# A minibinder for the HupH C-terminal domain

The target, a HupH hydrogenase expression protein C-terminal domain-containing protein from Gammaproteobacteria, has this sequence: MSALDQTDSSSVSASGNAELTHNTLPLLNEVRHALKRLVRTGESTIIDLRAIPFGPGDEERLLDLLGQGEVQATLDSLGRTSIKESRFSGVWIVDHYNSEDERIAFQIEVIDIPDLLRAQADDMSQSLDKLATLLEDELQGTE

The starting binder has 75 residues: DEEIIEELKKRAEEYANSEEGREYALEFSLSGKMRLDEIIVEKDDDGYYYVFIEFKDPEKGRWISIYYNAEVKNR

Here is the predicted structure of the unmutated complex.
């Protein structure tokens, strides 16, 4: 009776270790719904994950199923924001921690490119001025 | 099943219309407005119910989907 045949009849309750746990499949269905919306209408969706009571290993399993795409970014401002493309184009994983290392946002963003990655017009105008100043300073230093 | 689904939608709608729920959704808003649009309830093969509350920014092309955890309220 060794290992109860590992997958046998009565003790297969241990097979729960192979089951998807809380919210993985419903979350993937919600992502598909949001991605269909993006493709058909261009409208974006934020799926908030903070309220989800992930069990042990659930978050890791979800992230593994979403996989890792080609684009990753980190924004360092009032804390750290990580933006990682999944293997599904248009589906992004966004993590934000405050300066005390507390996770204050955990989201799946369904969008062509997250707005946080887009340079803003005012910032670009200020960068033009900063670059002009740099160039002026370098010219002065050569004299 | 239908009675349970109706009760879950009612609880989710009450949360969505509460001050807490609206303030939470507004943090994702680009316009400063969010409108409750739909509550999705699904039952998986194990009999657990999953509830998503969907809000729409009425002036921008953005949606927010919030998971409503009814299990936490039973504890």
């Amino acid at each position: 009776m060794s290992a109860l045949d590992q997958t046998d009849s009565s003790s297969v309750s241990a097979s729960g270790n192979a089951e998807l746990t809380h919210n993985t499949l419903p979350l993937l269905n919600e992502v598909r719904h949001a991605l269909k919306r993006l493709v058909r209408t261009g409208e974006s969706t934020i799926i908030d994950l903070r309220a989800i009571p992930f069990g042990p290993g659930d978050e890791e399993r979800l992230l593994d199923l979403l996989g890792q795409g080609e684009v990753q970014a980190t924004l360092d401002s009032l804390g750290r924001t990580s933006i990682k493309e999944s293997r599904f184009s248009g589906v992004w994983i966004v993590d934000h921690y405050n300066s005390e290392d507390e996770r204050i946002a955990f989201q799946i963003e369904v969008i062509d490119i997250p707005d946080l990655l887009r340079a803003q017009a005012d910032d670009m105008s200020q960068s033009l001025d900063k670059l002009a100043t740099l160039l002026e300073d370098e010219l002065q230093g050569t004299e | 099943d239908e009675e349970i689904i109706e009760e879950l939608k009612k609880r989710a709608e009450e949360y969505a219309n509460s001050e807490e729920g609206r303030e939470y959704a507004l943090e994702f808003s680009l316009s400063g407005k969010m409108r409750l649009d739909e509550i999705i309830v699904e039952k998986d093969d194990d009999g657990y119910y999953y509830v998503f509350i969907e809000f729409k920014d009425p002036e921008k092309g953005r949606w927010i989907s919030i998971y409503y955890n009814a299990e936490v309220k039973n504890r």

The site on the target combines a helical face, including H22, N23, P26, L27, E30, H33 and R37, with a strand running from S44 to D48 and a loop from R50 to P53. The binder's third strand pairs with that target strand through backbone hydrogen bonds from W63 and S65. Its second strand lays Y50, F52 and E54 against the helical face, while its second helix brings Y24 and F28 up to target D48.

Every structure and outcome described here is a computed prediction, and none rests on a binding measurement. Each mutant is made from the running best, initially the starting binder, and compared with it.

## F28->D, E54->D and Y67->V

This mutant ranks far worse. In the starting binder, F28 rests on target I46, D48 and Q107, E54 forms a salt bridge with target R37, and Y67 covers target A51, I52 and P53. The mutant cannot be placed reliably, so its contacts are unknown. Shrinking both aromatic residues plausibly removes packing, and an aspartate at 28 could repel target D48, but the three effects cannot be separated.

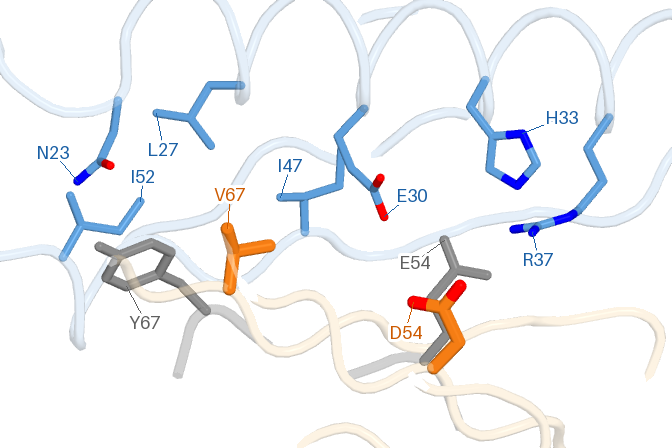
Y67->V and E54->D are laid onto the earlier pose near target E30, R37 and I52, with old side chains in gray, new ones in orange and target residues in blue. Each close-up shows one of several predicted models, with close polar atoms joined by dashes; the discussion ignores those that don't recur across predictions.

## E42->A

The alanine mutant ranks better and becomes the running best. On the binder's first strand, E42 only grazes target P26 and N29, and alanine keeps just the light touch on P26. The binder shifts, and its D44 now packs against that proline. The gain may come from this repositioning, since the contacts at 42 itself explain little.

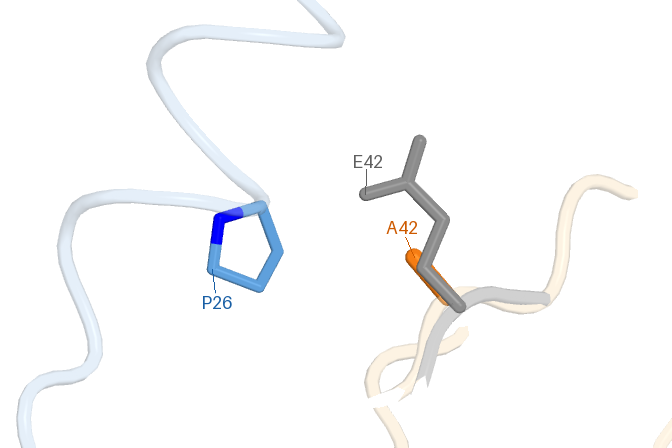
E42->A is shown beside target P26, with the old binder laid onto the new pose.

## E54->L

Leucine at 54 is predicted to weaken binding greatly. In the running best, the glutamate lies near the like charge of target E30, but it also hydrogen-bonds to target H33 and pairs with target R37. Leucine can form neither bond and only brushes R37. In the shifted pose, binder Y50 gains a hydrogen bond to the backbone of target H22, while binder D44 leaves P26. This polar patch seems to need a side chain that can reach it and hydrogen-bond.

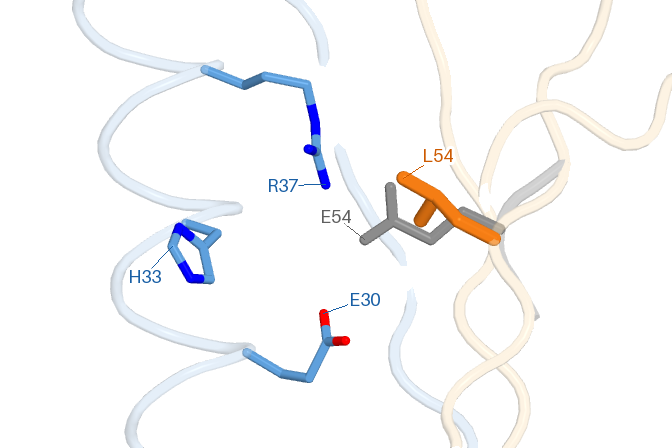
E54->L is shown with target E30, H33 and R37.

## Y48->N, W63->T and E71->Y

Together these substitutions rank worse. Threonine at 63 preserves the backbone pairing with target S44 and I46 and still meets R37 and T45, but it loses the tryptophan's packing and hydrogen bond with target E43. Nearby, binder G61 loses a hydrogen bond to target S44, although binder D46 gains one to target H22. Position 48 gives up only a faint contact with target N17, and 71 has no steady contact in either form. The smaller side chain at 63 is therefore the likeliest cause, though it is not tested alone.

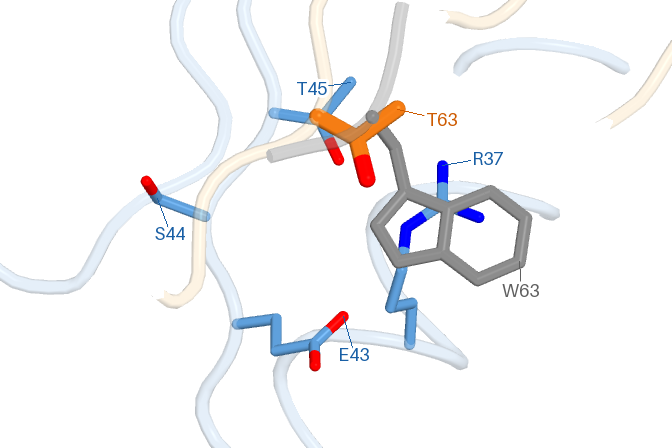
W63->T is shown with target R37, E43, S44 and T45.

## I40->V

Removing a single methylene group here is predicted to weaken binding. Both isoleucine and valine sit on the first strand in only light contact with target E30 and H33. The pose shifts, however, and binder Y67 loses its packing on target A51. Isoleucine may help seat the binder, but the local contacts offer no clear explanation.

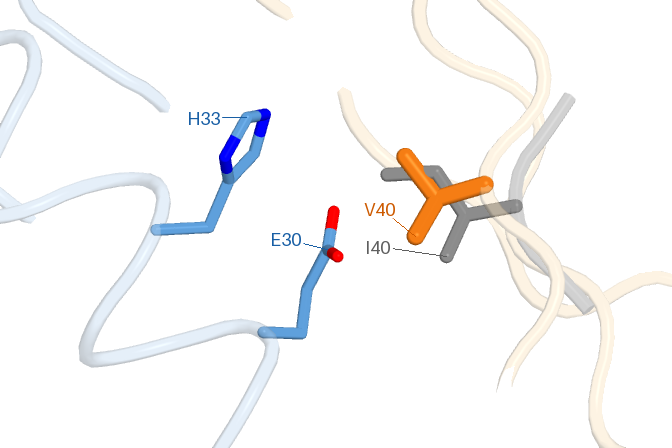
I40->V is shown with target E30 and H33.

## Y24->F, E27->I, F28->N and Y49->L

The result is a far worse ranking, with no dependable model of the complex. Three of the substitutions fall on the binder's second helix. Phenylalanine lacks the hydroxyl with which Y24 can bond to target D48, isoleucine cannot replace the salt bridge from E27 to target R50, and asparagine offers less nonpolar surface than F28 lays on target I46 and D48. Y49 has no steady target contact. The helix probably loses its hold, although no single substitution can be blamed.

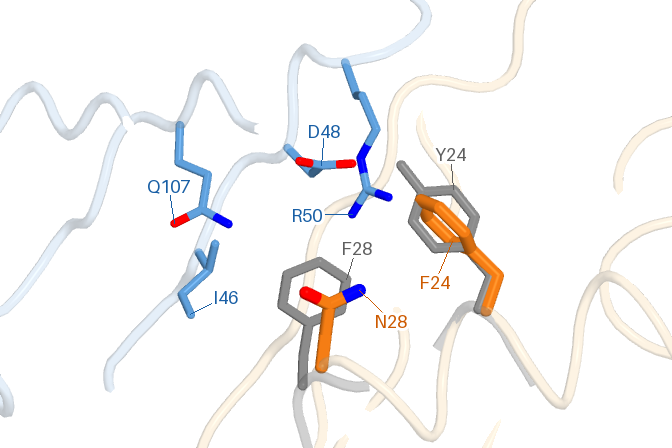
F28->N and Y24->F are laid onto the earlier pose near target I46, D48, R50 and Q107.

## R11->Y, F28->M, Y67->R and E71->D

This combination ranks far worse and leaves the binder's position uncertain. R11 and E71 make no steady contact with the target, which directs suspicion toward the two rings that are removed. Methionine is more flexible than F28, and arginine brings a charge to the nonpolar target patch of A51, I52 and P53 that Y67 covers. An effect on the binder's own fold is also possible.

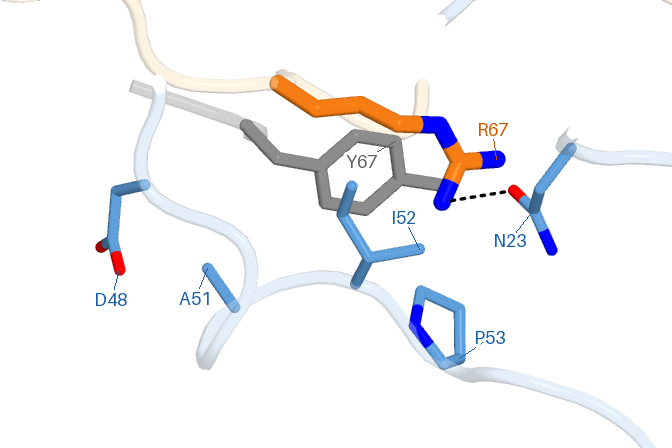
Y67->R is shown with target N23, D48, A51, I52 and P53.

## A42->E, Y48->I, W63->F and E71->K

These substitutions are predicted to strengthen binding, and all four pass into the running best. Phenylalanine at 63 keeps the packing on target R37, E43 and T45 and the backbone pairing, so the tryptophan's hydrogen bond to E43 appears dispensable. The restored E42 now packs on target P26 and N29, which it once only grazed. Neither I48 nor K71 holds a steady target contact, and binder Y67 slips off target A51.

No one substitution can take the credit. The return of glutamate does show that the earlier gain with alanine is no general rule for position 42.

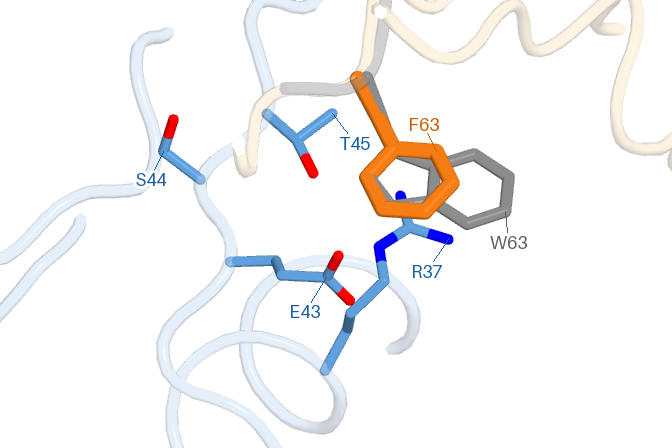
W63->F is shown with target R37, E43, S44 and T45.

## I48->V, K56->S and I64->R

The mutant ranks far worse, and no trustworthy pose emerges. Serine cannot keep the salt bridge from binder K56 to target E43. Arginine replaces the nonpolar I64, which packs on target I46, with a long charged chain that may disturb the paired strands. Position 48 has no steady target contact to lose, so the other two substitutions are the more plausible causes.

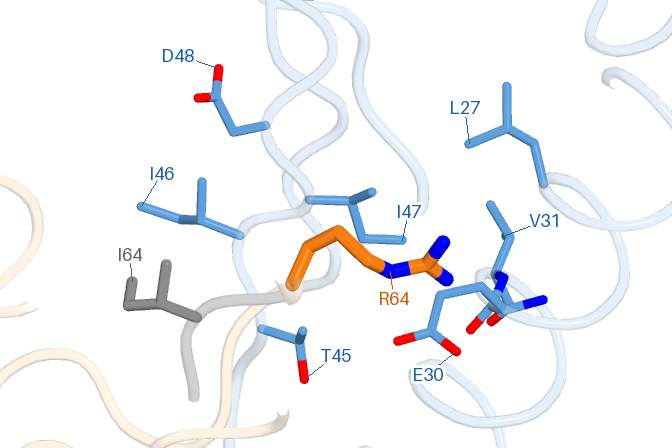
I64->R is laid onto the earlier pose near target T45, I46, I47 and D48.

## F52->R, E54->D and F63->S

Binding is predicted to weaken sharply, and the complex cannot be modelled with confidence. Binder F52 normally lies across target P26, L27 and E30, a surface whose proline and leucine are poor partners for a charge. Aspartate at 54 has less reach toward target H33 and R37, and serine at 63 removes the ring that covers target R37, E43 and T45. Any of these could contribute.

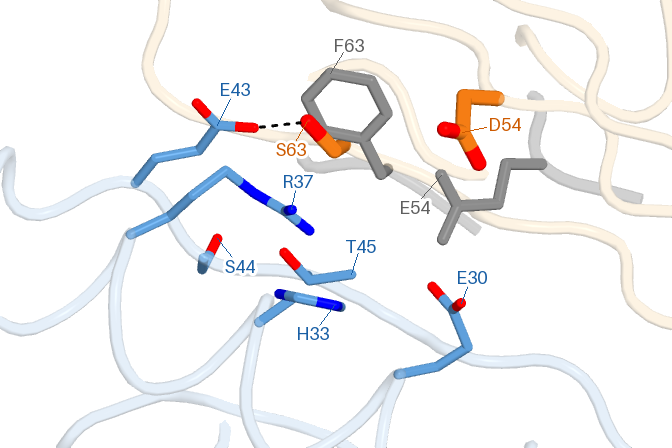
F63->S and E54->D are shown with target E30, H33, R37, E43 and T45.

## I48->E, F63->S and N74->E

This mutant ranks far worse, without a convincing placement on the target. Of the three binder residues replaced, only F63 has steady target contacts, which strengthens the case for a ring at that position. The two added negative charges may also matter against an acidic target.

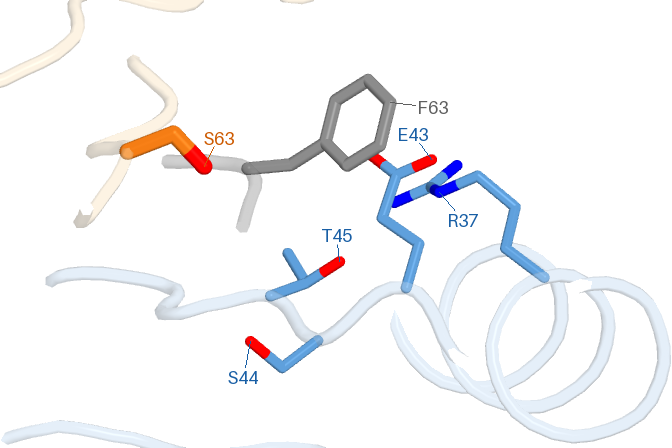
F63->S is shown with target R37, E43, S44 and T45.

## E27->K

Reversing this charge is predicted to weaken binding. E27, on the binder's second helix, forms a salt bridge with target R50. Lysine shares the arginine's positive charge and finds no steady partner, and the pose shifts. Because the substitution is made alone, it gives good reason to infer that an acid suits this position.

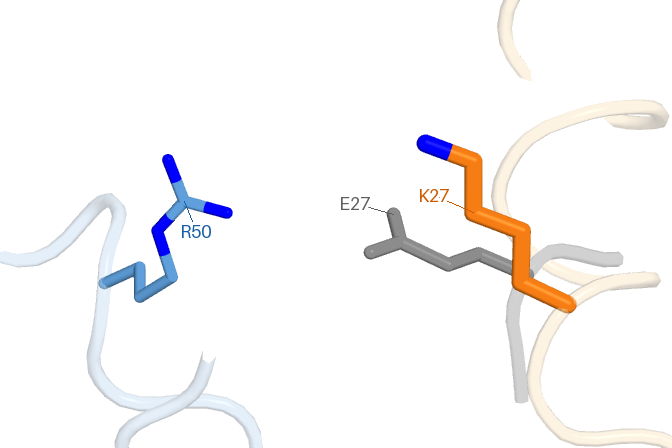
E27->K is shown with target R50.

## K56->N, F63->I, N69->E and N74->E

The ranking is far worse, and the binding mode is unresolved. Asparagine gives up the salt bridge to target E43. Isoleucine keeps position 63 nonpolar, but its branched shape may cover target R37, E43 and T45 less well than a flat ring. Neither N69 nor N74 has a steady target contact in the running best, though their replacements add negative charge. The contributions remain entangled.

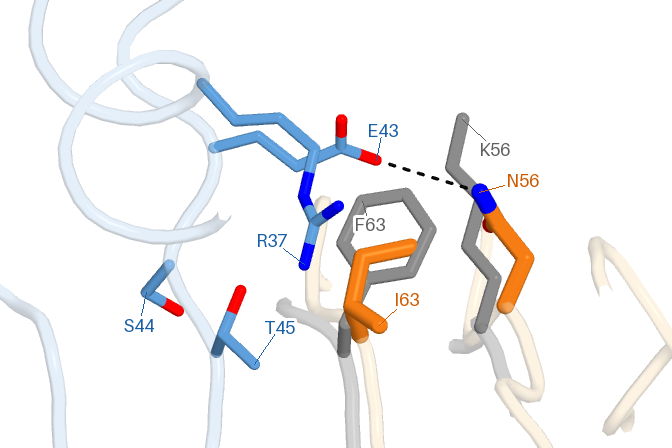
F63->I and K56->N are shown with target R37, E43, S44 and T45.

## K73->E

This substitution leaves the ranking essentially unchanged, and the running best keeps its lysine. The pose moves, but neither residue at this loop position near the binder's C-terminus steadily touches the target. Unlike the reversal at 27, this one has no salt bridge with the target to break.

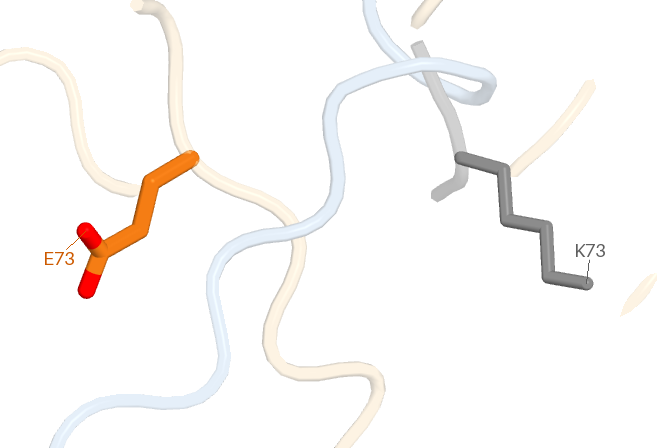
K73->E is shown with the old binder laid onto the new pose and no target residue close enough to draw.

## S65->F

Phenylalanine at 65 ranks far worse. The serine pairs its backbone with target I46 and D48, packs on target E30 and I47, and hydrogen-bonds to E30. The ring keeps only a slight contact with D48, and the strand pairing at this position disappears. Binder F28, I40 and F52 also lose packing on target I46, H33 and L27, respectively. New hydrogen bonds from binder Y50 and K60 do not make up for this. The ring is probably too large for the space and pushes the surfaces apart.

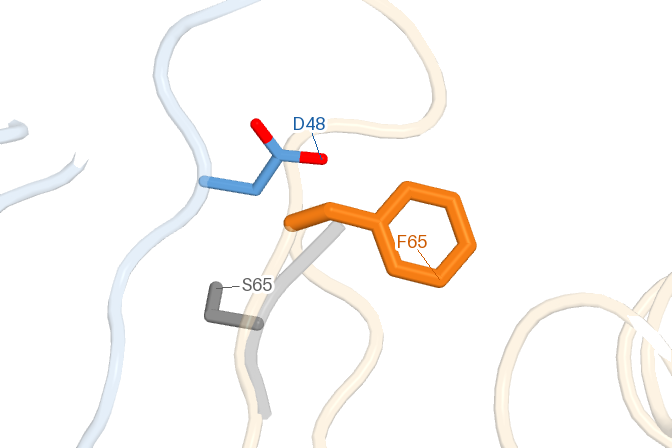
S65->F is shown beside target D48, with the old binder laid onto the new pose.

## D46->L, E54->Y and I64->V

This mutant ranks better and takes over as the running best. Tyrosine at 54 gives up the glutamate's bonds to target H33 and R37, but packs on E30 and H33 and hydrogen-bonds to E30. A like-charge encounter thus becomes a favorable contact, through a hydroxyl that leucine could not offer.

Binder L46 still packs on target H22, without the aspartate's hydrogen bond, and V64 still packs on target I46. Binder Y67 regains target A51, and E42 now packs on target E30 despite their like charges. S65 lets go of E30, which suggests that its small size matters more than that hydrogen bond. Y54 is an appealing explanation for the gain, but only the set of three is tested.

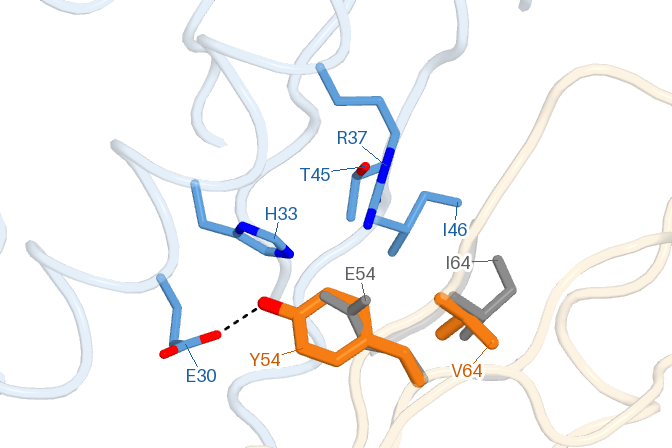
E54->Y and I64->V are shown with target E30, H33, R37, T45 and I46.

## The best design and what the target favors

The last mutant is the best overall. It ranks far better than the start, and its interface is predicted with confidence. It carries D46->L, Y48->I, E54->Y, W63->F, I64->V and E71->K, with position 42 back at glutamate.

Its sequence is: DEEIIEELKKRAEEYANSEEGREYALEFSLSGKMRLDEIIVEKDDLGIYYVFIYFKDPEKGRFVSIYYNAKVKNR

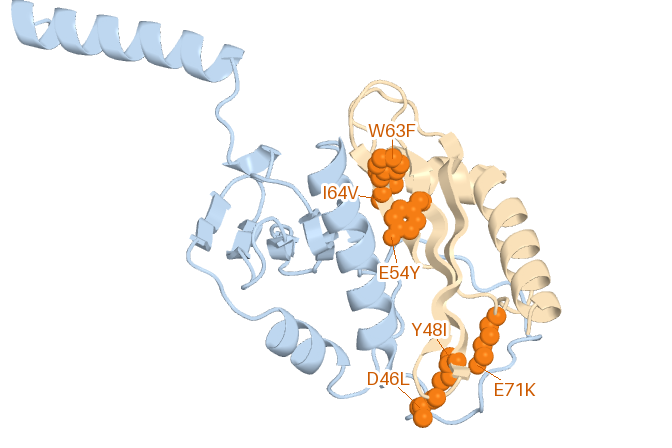
The final complex shows the target in pale blue, the binder in pale orange and the side chains that differ from the start as orange spheres.

The predictions favor a binder that pairs a strand with target S44 to D48 through positions 61, 63 and 65. Along that strand, the better designs have an aromatic ring at 63, a branched nonpolar residue at 64, a small serine at 65 and a tyrosine at 67 over the target's A51 to P53 loop.

Against the target's helical face, they keep rings at 50 and 52 around P26, and isoleucine rather than valine at 40. Position 54 favors a long side chain able to hydrogen-bond, with tyrosine in the best design. Around this core, binder Y24 and F28 meet target D48, while binder E27, K56 and R62 complement target R50, E43 and D115.

The clearest things to avoid are a bulky ring at 65, leucine at 54 and a positive charge at 27, each of which ranks lower on its own. The predictions also disfavor removing the rings at 28, 52, 63 and 67, losing the lysine at 56 or putting a charge at 64, though that evidence comes only from combined substitutions.